Student: The site on our target, a DUF1330 domain-containing protein from Bacteroidota, offers a strand's polar backbone amid greasy and charged side chains. How can a minibinder satisfy them all?

Target: MQLIQIFLPLIEKETKDFARNLYTEIRKELMENFGGITTYTRSPATGLWKEESDKTVKDKIIIYEVMAEDLNRDWWKQYKQNLEEQFQQDEIIIRTWKIDVL

Starting binder: QALDASARYALSLDATDERTGEEIRVDIYLPGEPSTERGRRAARAHVERAIRRLARHPGVRRAVRELLEFLRRVLRRR

Folding the sequences together gives this model.
């Protein structure tokens, strides 16, 4: 079984409605194609503004994970490009590796 | 609530890393209770990954317990 991780950018410069709709559509599409999704969101500590001089690179991290029996490389190449267009990013990182489920 | 229209079952967990103060949110969405071996393996994999990631953070015992309860419910043969 293949585990696929998608590292999604945080949308901070758009309205919350726009950002929410984009993330919701991604979850919907992944559910339809892979039958299950786990999302991980890590947020910086509440006192981050006290460490602002520390180049607060503790940005919110968003990871979407899906699992597939096989890796369809052509589909993922196209989907990666679609995500890059939607987020206006030069590259969205997608990682994958084989896992055993006991 | 983070439920999508296509999801039949969702598990949402919040945890705080007491050392760093980072907040961790984990949401697991499944199309329904797995009735096949393939579906049970996928659900287990999602839960095991979540447990592994959360186990690196002190003070998340309640979230891990909730994941373990979910694993028992979803993967029971009964």
């Amino acid at each position: 079984m293949q585990l696929i991780q998608i590292f999604l950018p945080l949308i901070e410069k758009e309205t919350k409605d726009f950002a929410r709709n984009l993330y919701t559509e991604i979850r919907k599409e992944l559910m339809e194609n892979f039958g299950g999704i786990t999302t991980y969101t890590r947020s910086p500590a509440t006192g981050l503004w006290k460490e602002e001089s520390d180049k607060t690179v503790k940005d919110k991290i968003i990871i979407y994970e899906v699992m597939a029996e096989d890796l369809n490389r052509d589909w993922w190449k196209q989907y990666k490009q679609n995500l890059e267009e939607q987020f206006q990013q030069d590259e969205i990182i997608i990682r994958t590796w084989k896992i055993d489920v006991l | 609530q983070a439920l999508d229209a296509s999801a039949r079952y969702a598990l949402s967990l919040d945890a705080t890393d007491e050392r760093t103060g980072e907040e961790i949110r984990v949401d697991i969405y499944l199309p329904g209770e797995p009735s096949t071996e393939r579906g049970r393996r996928a659900a287990r994999a999602h839960v095991e990954r979540a447990i592994r990631r959360l186990a690196r953070h002190p003070g998340v015992r309640r979230a891990v317990r909730e994941l373990l309860e979910f694993l028992r419910r979803v993967l029971r043969r009964r």

Tutor: This binder pairs its second strand with target I37 to S43 and lays its first helix across the neighboring sheet. Every structure and binding change here comes from a computer model, with nothing measured at the bench. Each candidate is compared with the template, the best design so far.

Student: In that helix, binder R38 forms a salt bridge with target E69. What does the swap R38→E do?

Tutor: It is predicted to diminish binding. The model cannot place this candidate reliably, perhaps because like charges now face each other.

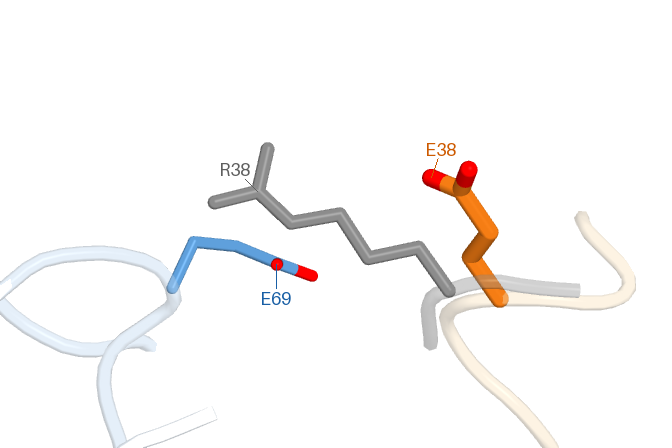
R38→E beside target E69, with the old side chain gray, the new one orange and target residues blue. Here and below, any dashes link polar atoms that lie close in one sampled model; the discussion ignores those that don't recur across predictions.

Student: Binder loop residue D4 pairs with target R27, and strand residue I28 rests on target T38. What about D4→E with I28→A?

Tutor: The pair is predicted to bind far worse, with no dependable pose. Altered salt-bridge geometry or lost packing could be responsible, but neither swap is isolated.

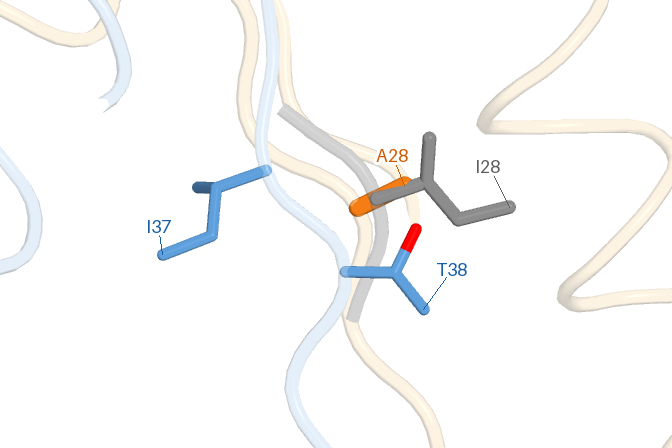
I28→A near target I37 and T38.

Student: And A50→M, where the helix just grazes target Y40?

Tutor: That is expected to reduce affinity. Docking becomes uncertain, possibly because methionine needs more room than this spot offers.

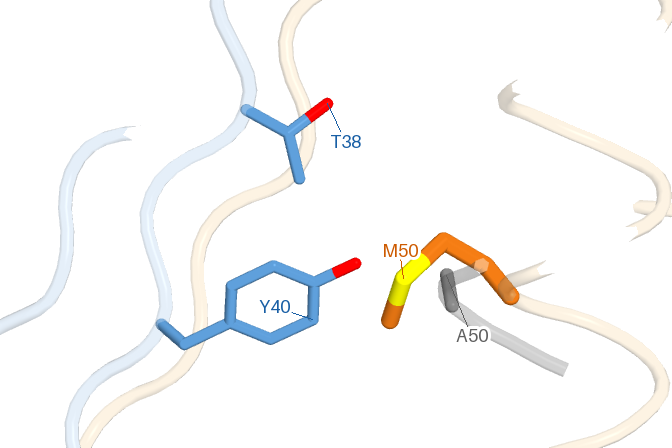
A50→M laid onto the earlier design's pose, near target T38 and Y40.

Student: Binder strand residue I24 only brushes target T41 and R42. What happens with I24→V?

Tutor: By the model, it is far less likely to bind. No convincing complex emerges, and those faint contacts don't explain why one methyl group matters so much.

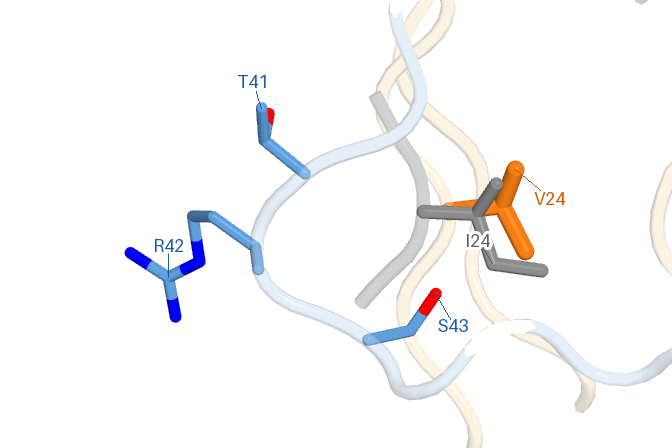
I24→V alongside target T41, R42 and S43.

Student: In the helix, binder R53 leans on target Y40 and bridges to target E65. What about R53→V?

Tutor: It is predicted to boost binding and becomes the template. Valine keeps the Y40 contact without the salt bridge, so a long, positive side chain may cost more here than it repays.

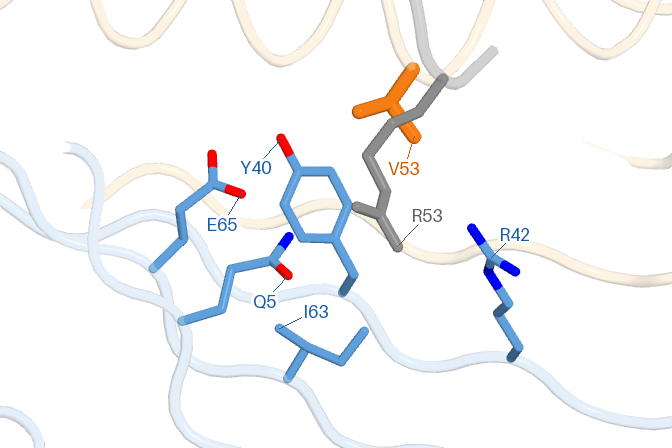
R53→V among target Y40, R42 and E65.

Student: Binder strand residue D27 hydrogen-bonds to target T39, both between backbones and through a side chain. How does D27→L fare?

Tutor: It is expected to reduce affinity sharply, and its placement is unresolved. Leucine's side chain cannot hydrogen-bond, which may loosen the strand pairing.

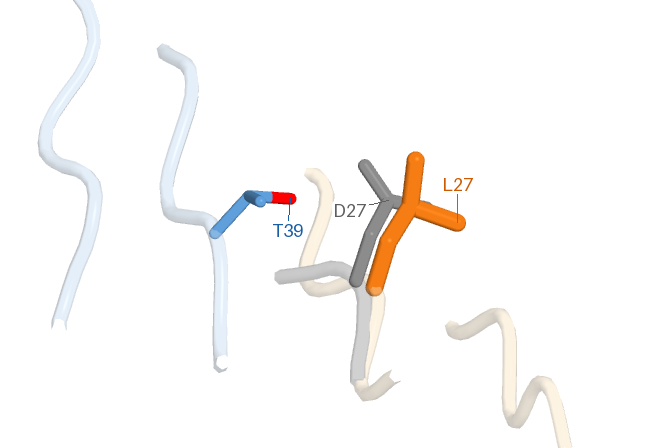
D27→L opposite target T39.

Student: Binder helix residue H46 sits against target G36, I37 and M67 and hydrogen-bonds to target T38. And H46→L?

Tutor: Predicted binding hardly changes, so histidine stays. Leucine loses the hydrogen bond but adds target V66 to its packing, plausibly an even trade. Elsewhere, binder R38 meets target E69 and binder Y29 leaves target M31.

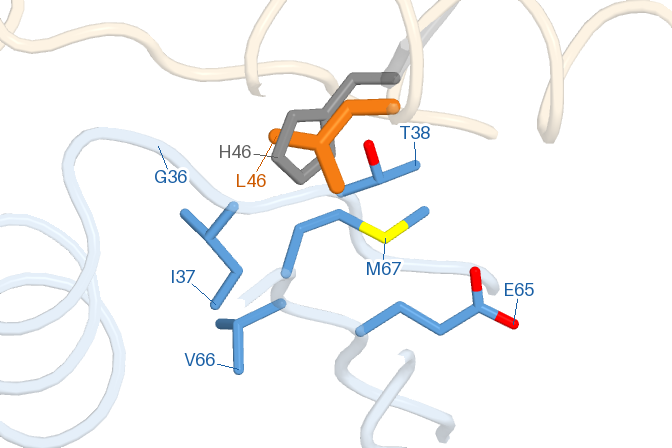
H46→L amid target I37, T38, V66 and M67.

Student: Binder loop residue A7 lies against target M31. What does A7→W do?

Tutor: It is predicted to bind much worse. The model finds no trustworthy arrangement, perhaps because the large ring crowds this edge.

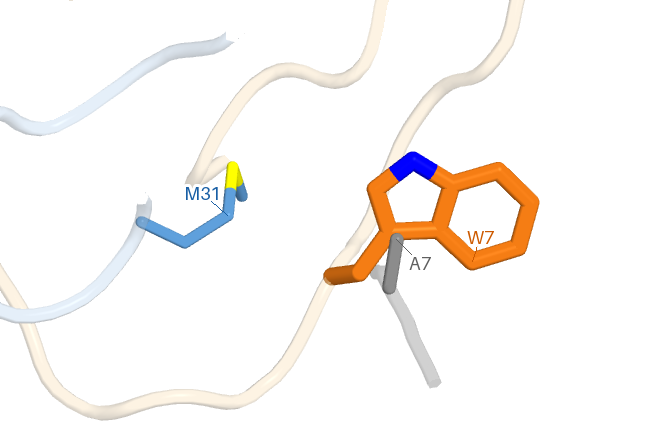
A7→W next to target M31.

Student: Binder helix residue A42 has no consistent target contact. What about A42→L?

Tutor: This swap is expected to enhance affinity greatly and is carried forward. Leucine reaches target G35, probably filling space over a residue that lacks a side chain. Binder I24 also settles on target R42, while binder Y29 loses target M31.

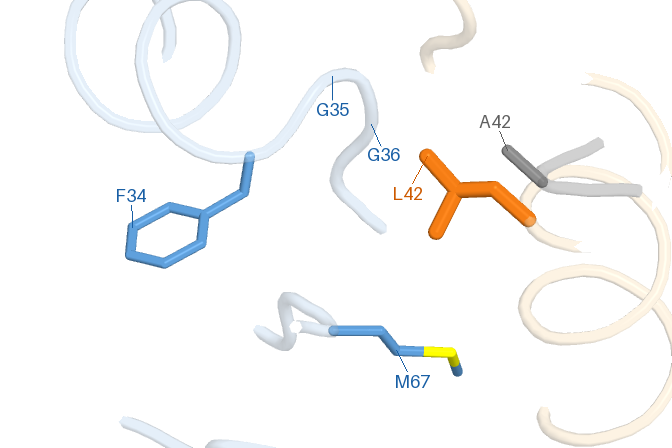
A42→L near target F34, G35, G36 and M67.

Student: From the helix, binder R49 contacts target L3, E65, M67 and W97, forming a salt bridge with E65. And R49→Y?

Tutor: It is less likely to bind, by the model. Tyrosine keeps the greasy partners and adds target I99, but loses E65. Arginine probably suits this mixed patch by combining a hydrocarbon stem with a positive tip.

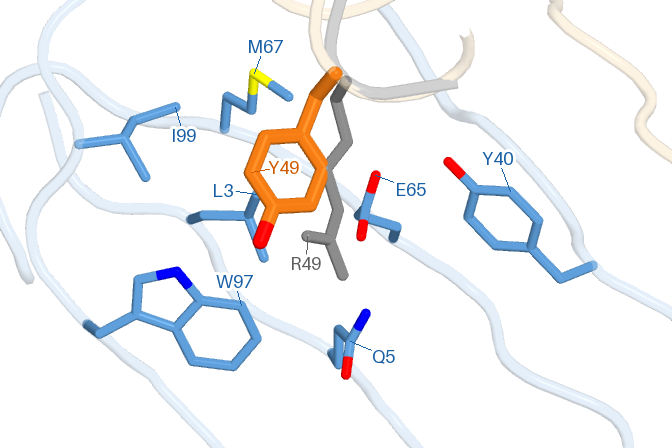
R49→Y among target L3, E65, M67, W97 and I99.

Student: Binder loop residue P31 touches target G35, and helix residue V53 touches target Y40. What about P31→A with V53→E?

Tutor: Together they are predicted to bind better, and both enter the template. Both contacts persist, and alanine adds a backbone hydrogen bond to G35, plausibly through the amide hydrogen that proline lacks. Binder Y29 regains target M31 and binder L42 reaches target M67, though the helix loses contacts with target V101 and L102. Neither swap can be credited alone.

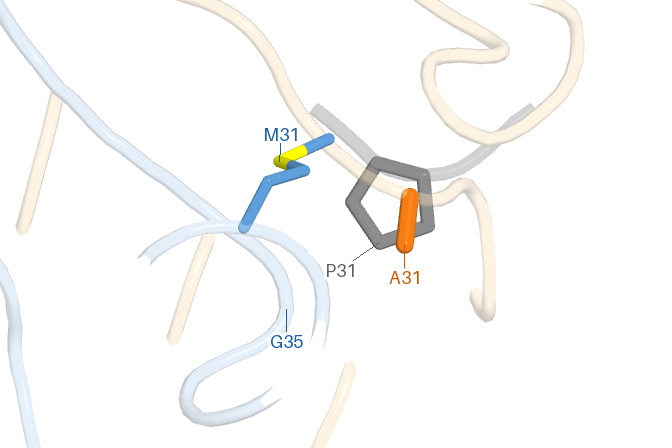
P31→A beside target M31 and G35.

Student: Binder loop residues S6 and A7 now skim target M31. What do S6→N and A7→V do together?

Tutor: Expected affinity holds level, so the template stands. Both still only skim M31, apparently burying little extra surface.

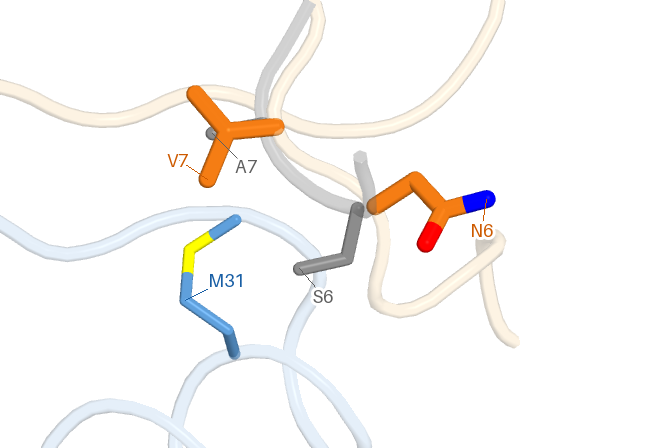
S6→N and A7→V near target M31.

Student: Binder loop residue T20 brushes target A45 and L48, while strand residue R25 pairs with target T41's backbone. What about T20→L with R25→W?

Tutor: They are predicted to diminish binding. Leucine finds no lasting partner, and tryptophan keeps the backbone bond. Binder G21 gains a backbone bond to target A45, but binder R49 leaves target W97. That loss may matter, though either swap could cause it.

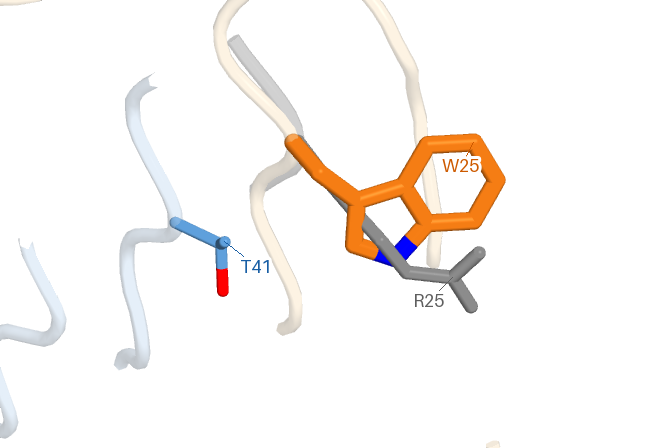
R25→W opposite target T41.

Student: Binder strand residues E23 and D27 hydrogen-bond to target S43 and T39, respectively. And E23→L with D27→P?

Tutor: By the model, this candidate is much less likely to bind. Proline retains only backbone bonding to T39, and the backbone bonds to target S43 and T41 disappear. Binder I24 shifts from target R42 to W49, binder Y29 adds target R27 and T39, and binder R49 loses target W97. Proline may distort the strand, but its share cannot be separated.

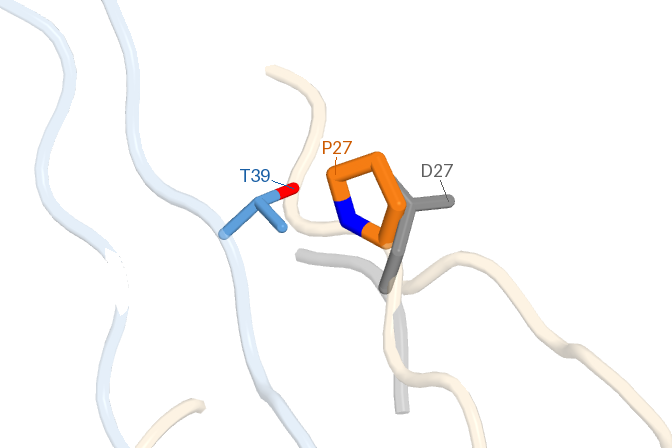
D27→P across from target T39.

Student: Binder H46 now contacts target G36, I37, V66 and M67, still bonding to target T38. What does H46→F do?

Tutor: It is predicted to bind worse. Phenylalanine loses T38 and V66. Binder L42 and R49 lose target M67 and W97, respectively, although binder A7 gains target M31. Since leucine is tolerated in an earlier template, the rigid ring's bulk seems a likelier cause than the missing hydrogen bond alone.

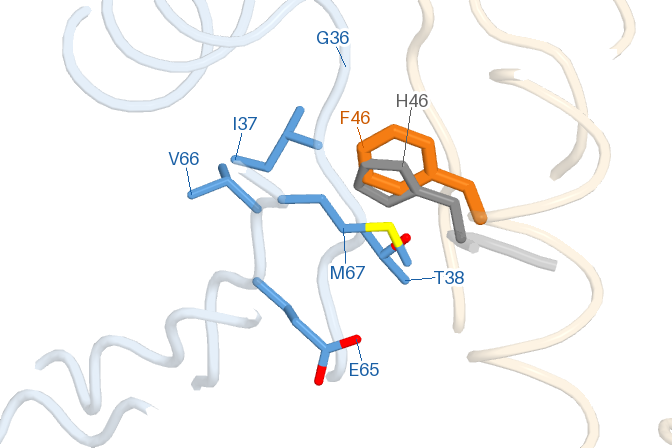
H46→F amid target I37, T38, V66 and M67.

Student: Binder strand residue Y29 rests on target M31 and I37 and bonds to I37's backbone. What about Y29→F?

Tutor: It is predicted to bind about equally well, and tyrosine stays. Those contacts survive, suggesting that the hydroxyl is dispensable, and binder H57 gains a hydrogen bond to target R42.

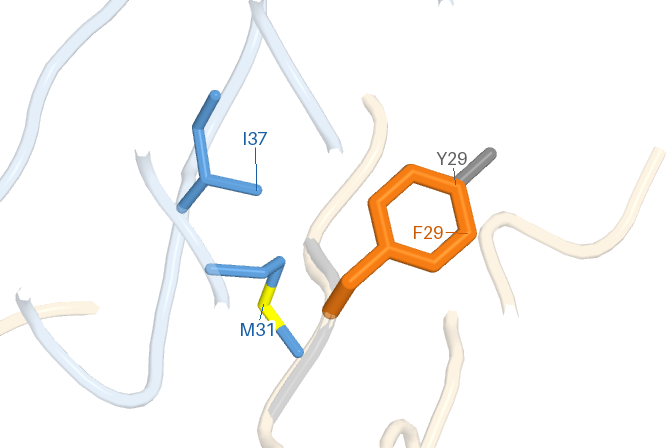
Y29→F beside target M31 and I37.

Student: And S6→N alone, where the loop grazes target M31?

Tutor: The model finds it about as likely to bind, so it isn't kept. Asparagine hydrogen-bonds to target E32 and binder A45 meets target V101, but the new bond may merely replace one to water.

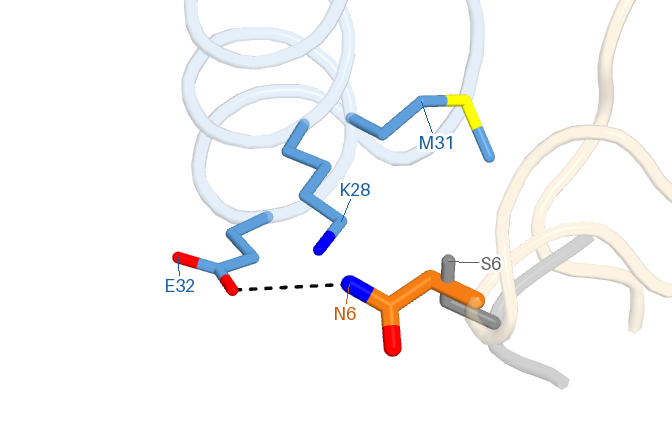
S6→N near target K28, M31 and E32.

Student: The binder's own L3, in a loop, leans on target R27. What does L3→W do?

Tutor: Predicted affinity is essentially unchanged, and leucine remains. Tryptophan leaves R27 and only brushes target M31, suggesting that this position contributes little.

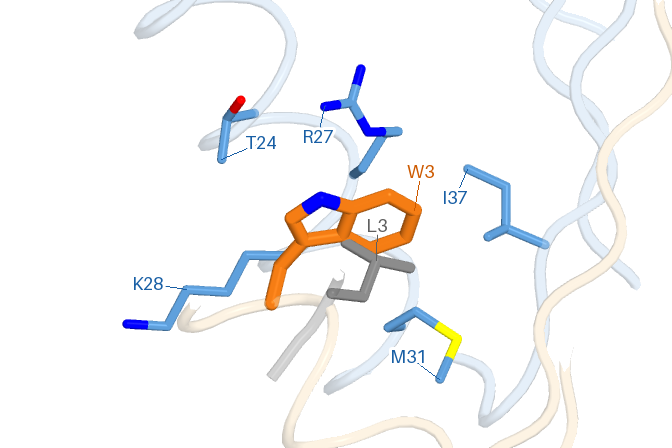
Binder L3→W near target R27, K28 and M31.

Student: Which design comes out best overall?

Tutor: The one carrying P31→A, A42→L and R53→E, the last by way of valine. It is predicted to bind far better than the start, with a confidently modelled interface.

Its sequence: QALDASARYALSLDATDERTGEEIRVDIYLAGEPSTERGRRLARAHVERAIRELARHPGVRRAVRELLEFLRRVLRRR

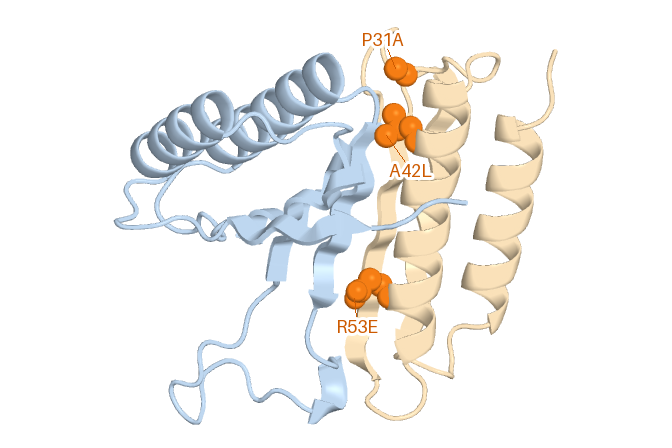
The final complex, with the target pale blue, the binder pale orange and side chains that differ from the start as orange spheres.

Student: So what does this target want from a binder?

Tutor: The predictions favor a strand whose positions 23, 25, 27 and 29 pair with the backbone of target S43, T41, T39 and I37, extended by binder A31 bonding to target G35. On that strand they favor isoleucine at 24, hydrogen-bonding aspartate at 27, and tyrosine or phenylalanine at 29.

On the helix, they favor leucine at 42 over target G35 and M67, histidine or leucine at 46, and arginine at 49 spanning target E65 and its greasy neighbors. Position 53 can rest on target Y40 without a positive charge.

They disfavor tryptophan at binder position 7, glutamate at 38, phenylalanine at 46, tyrosine at 49, methionine at 50, and swaps that disturb the strand pairing.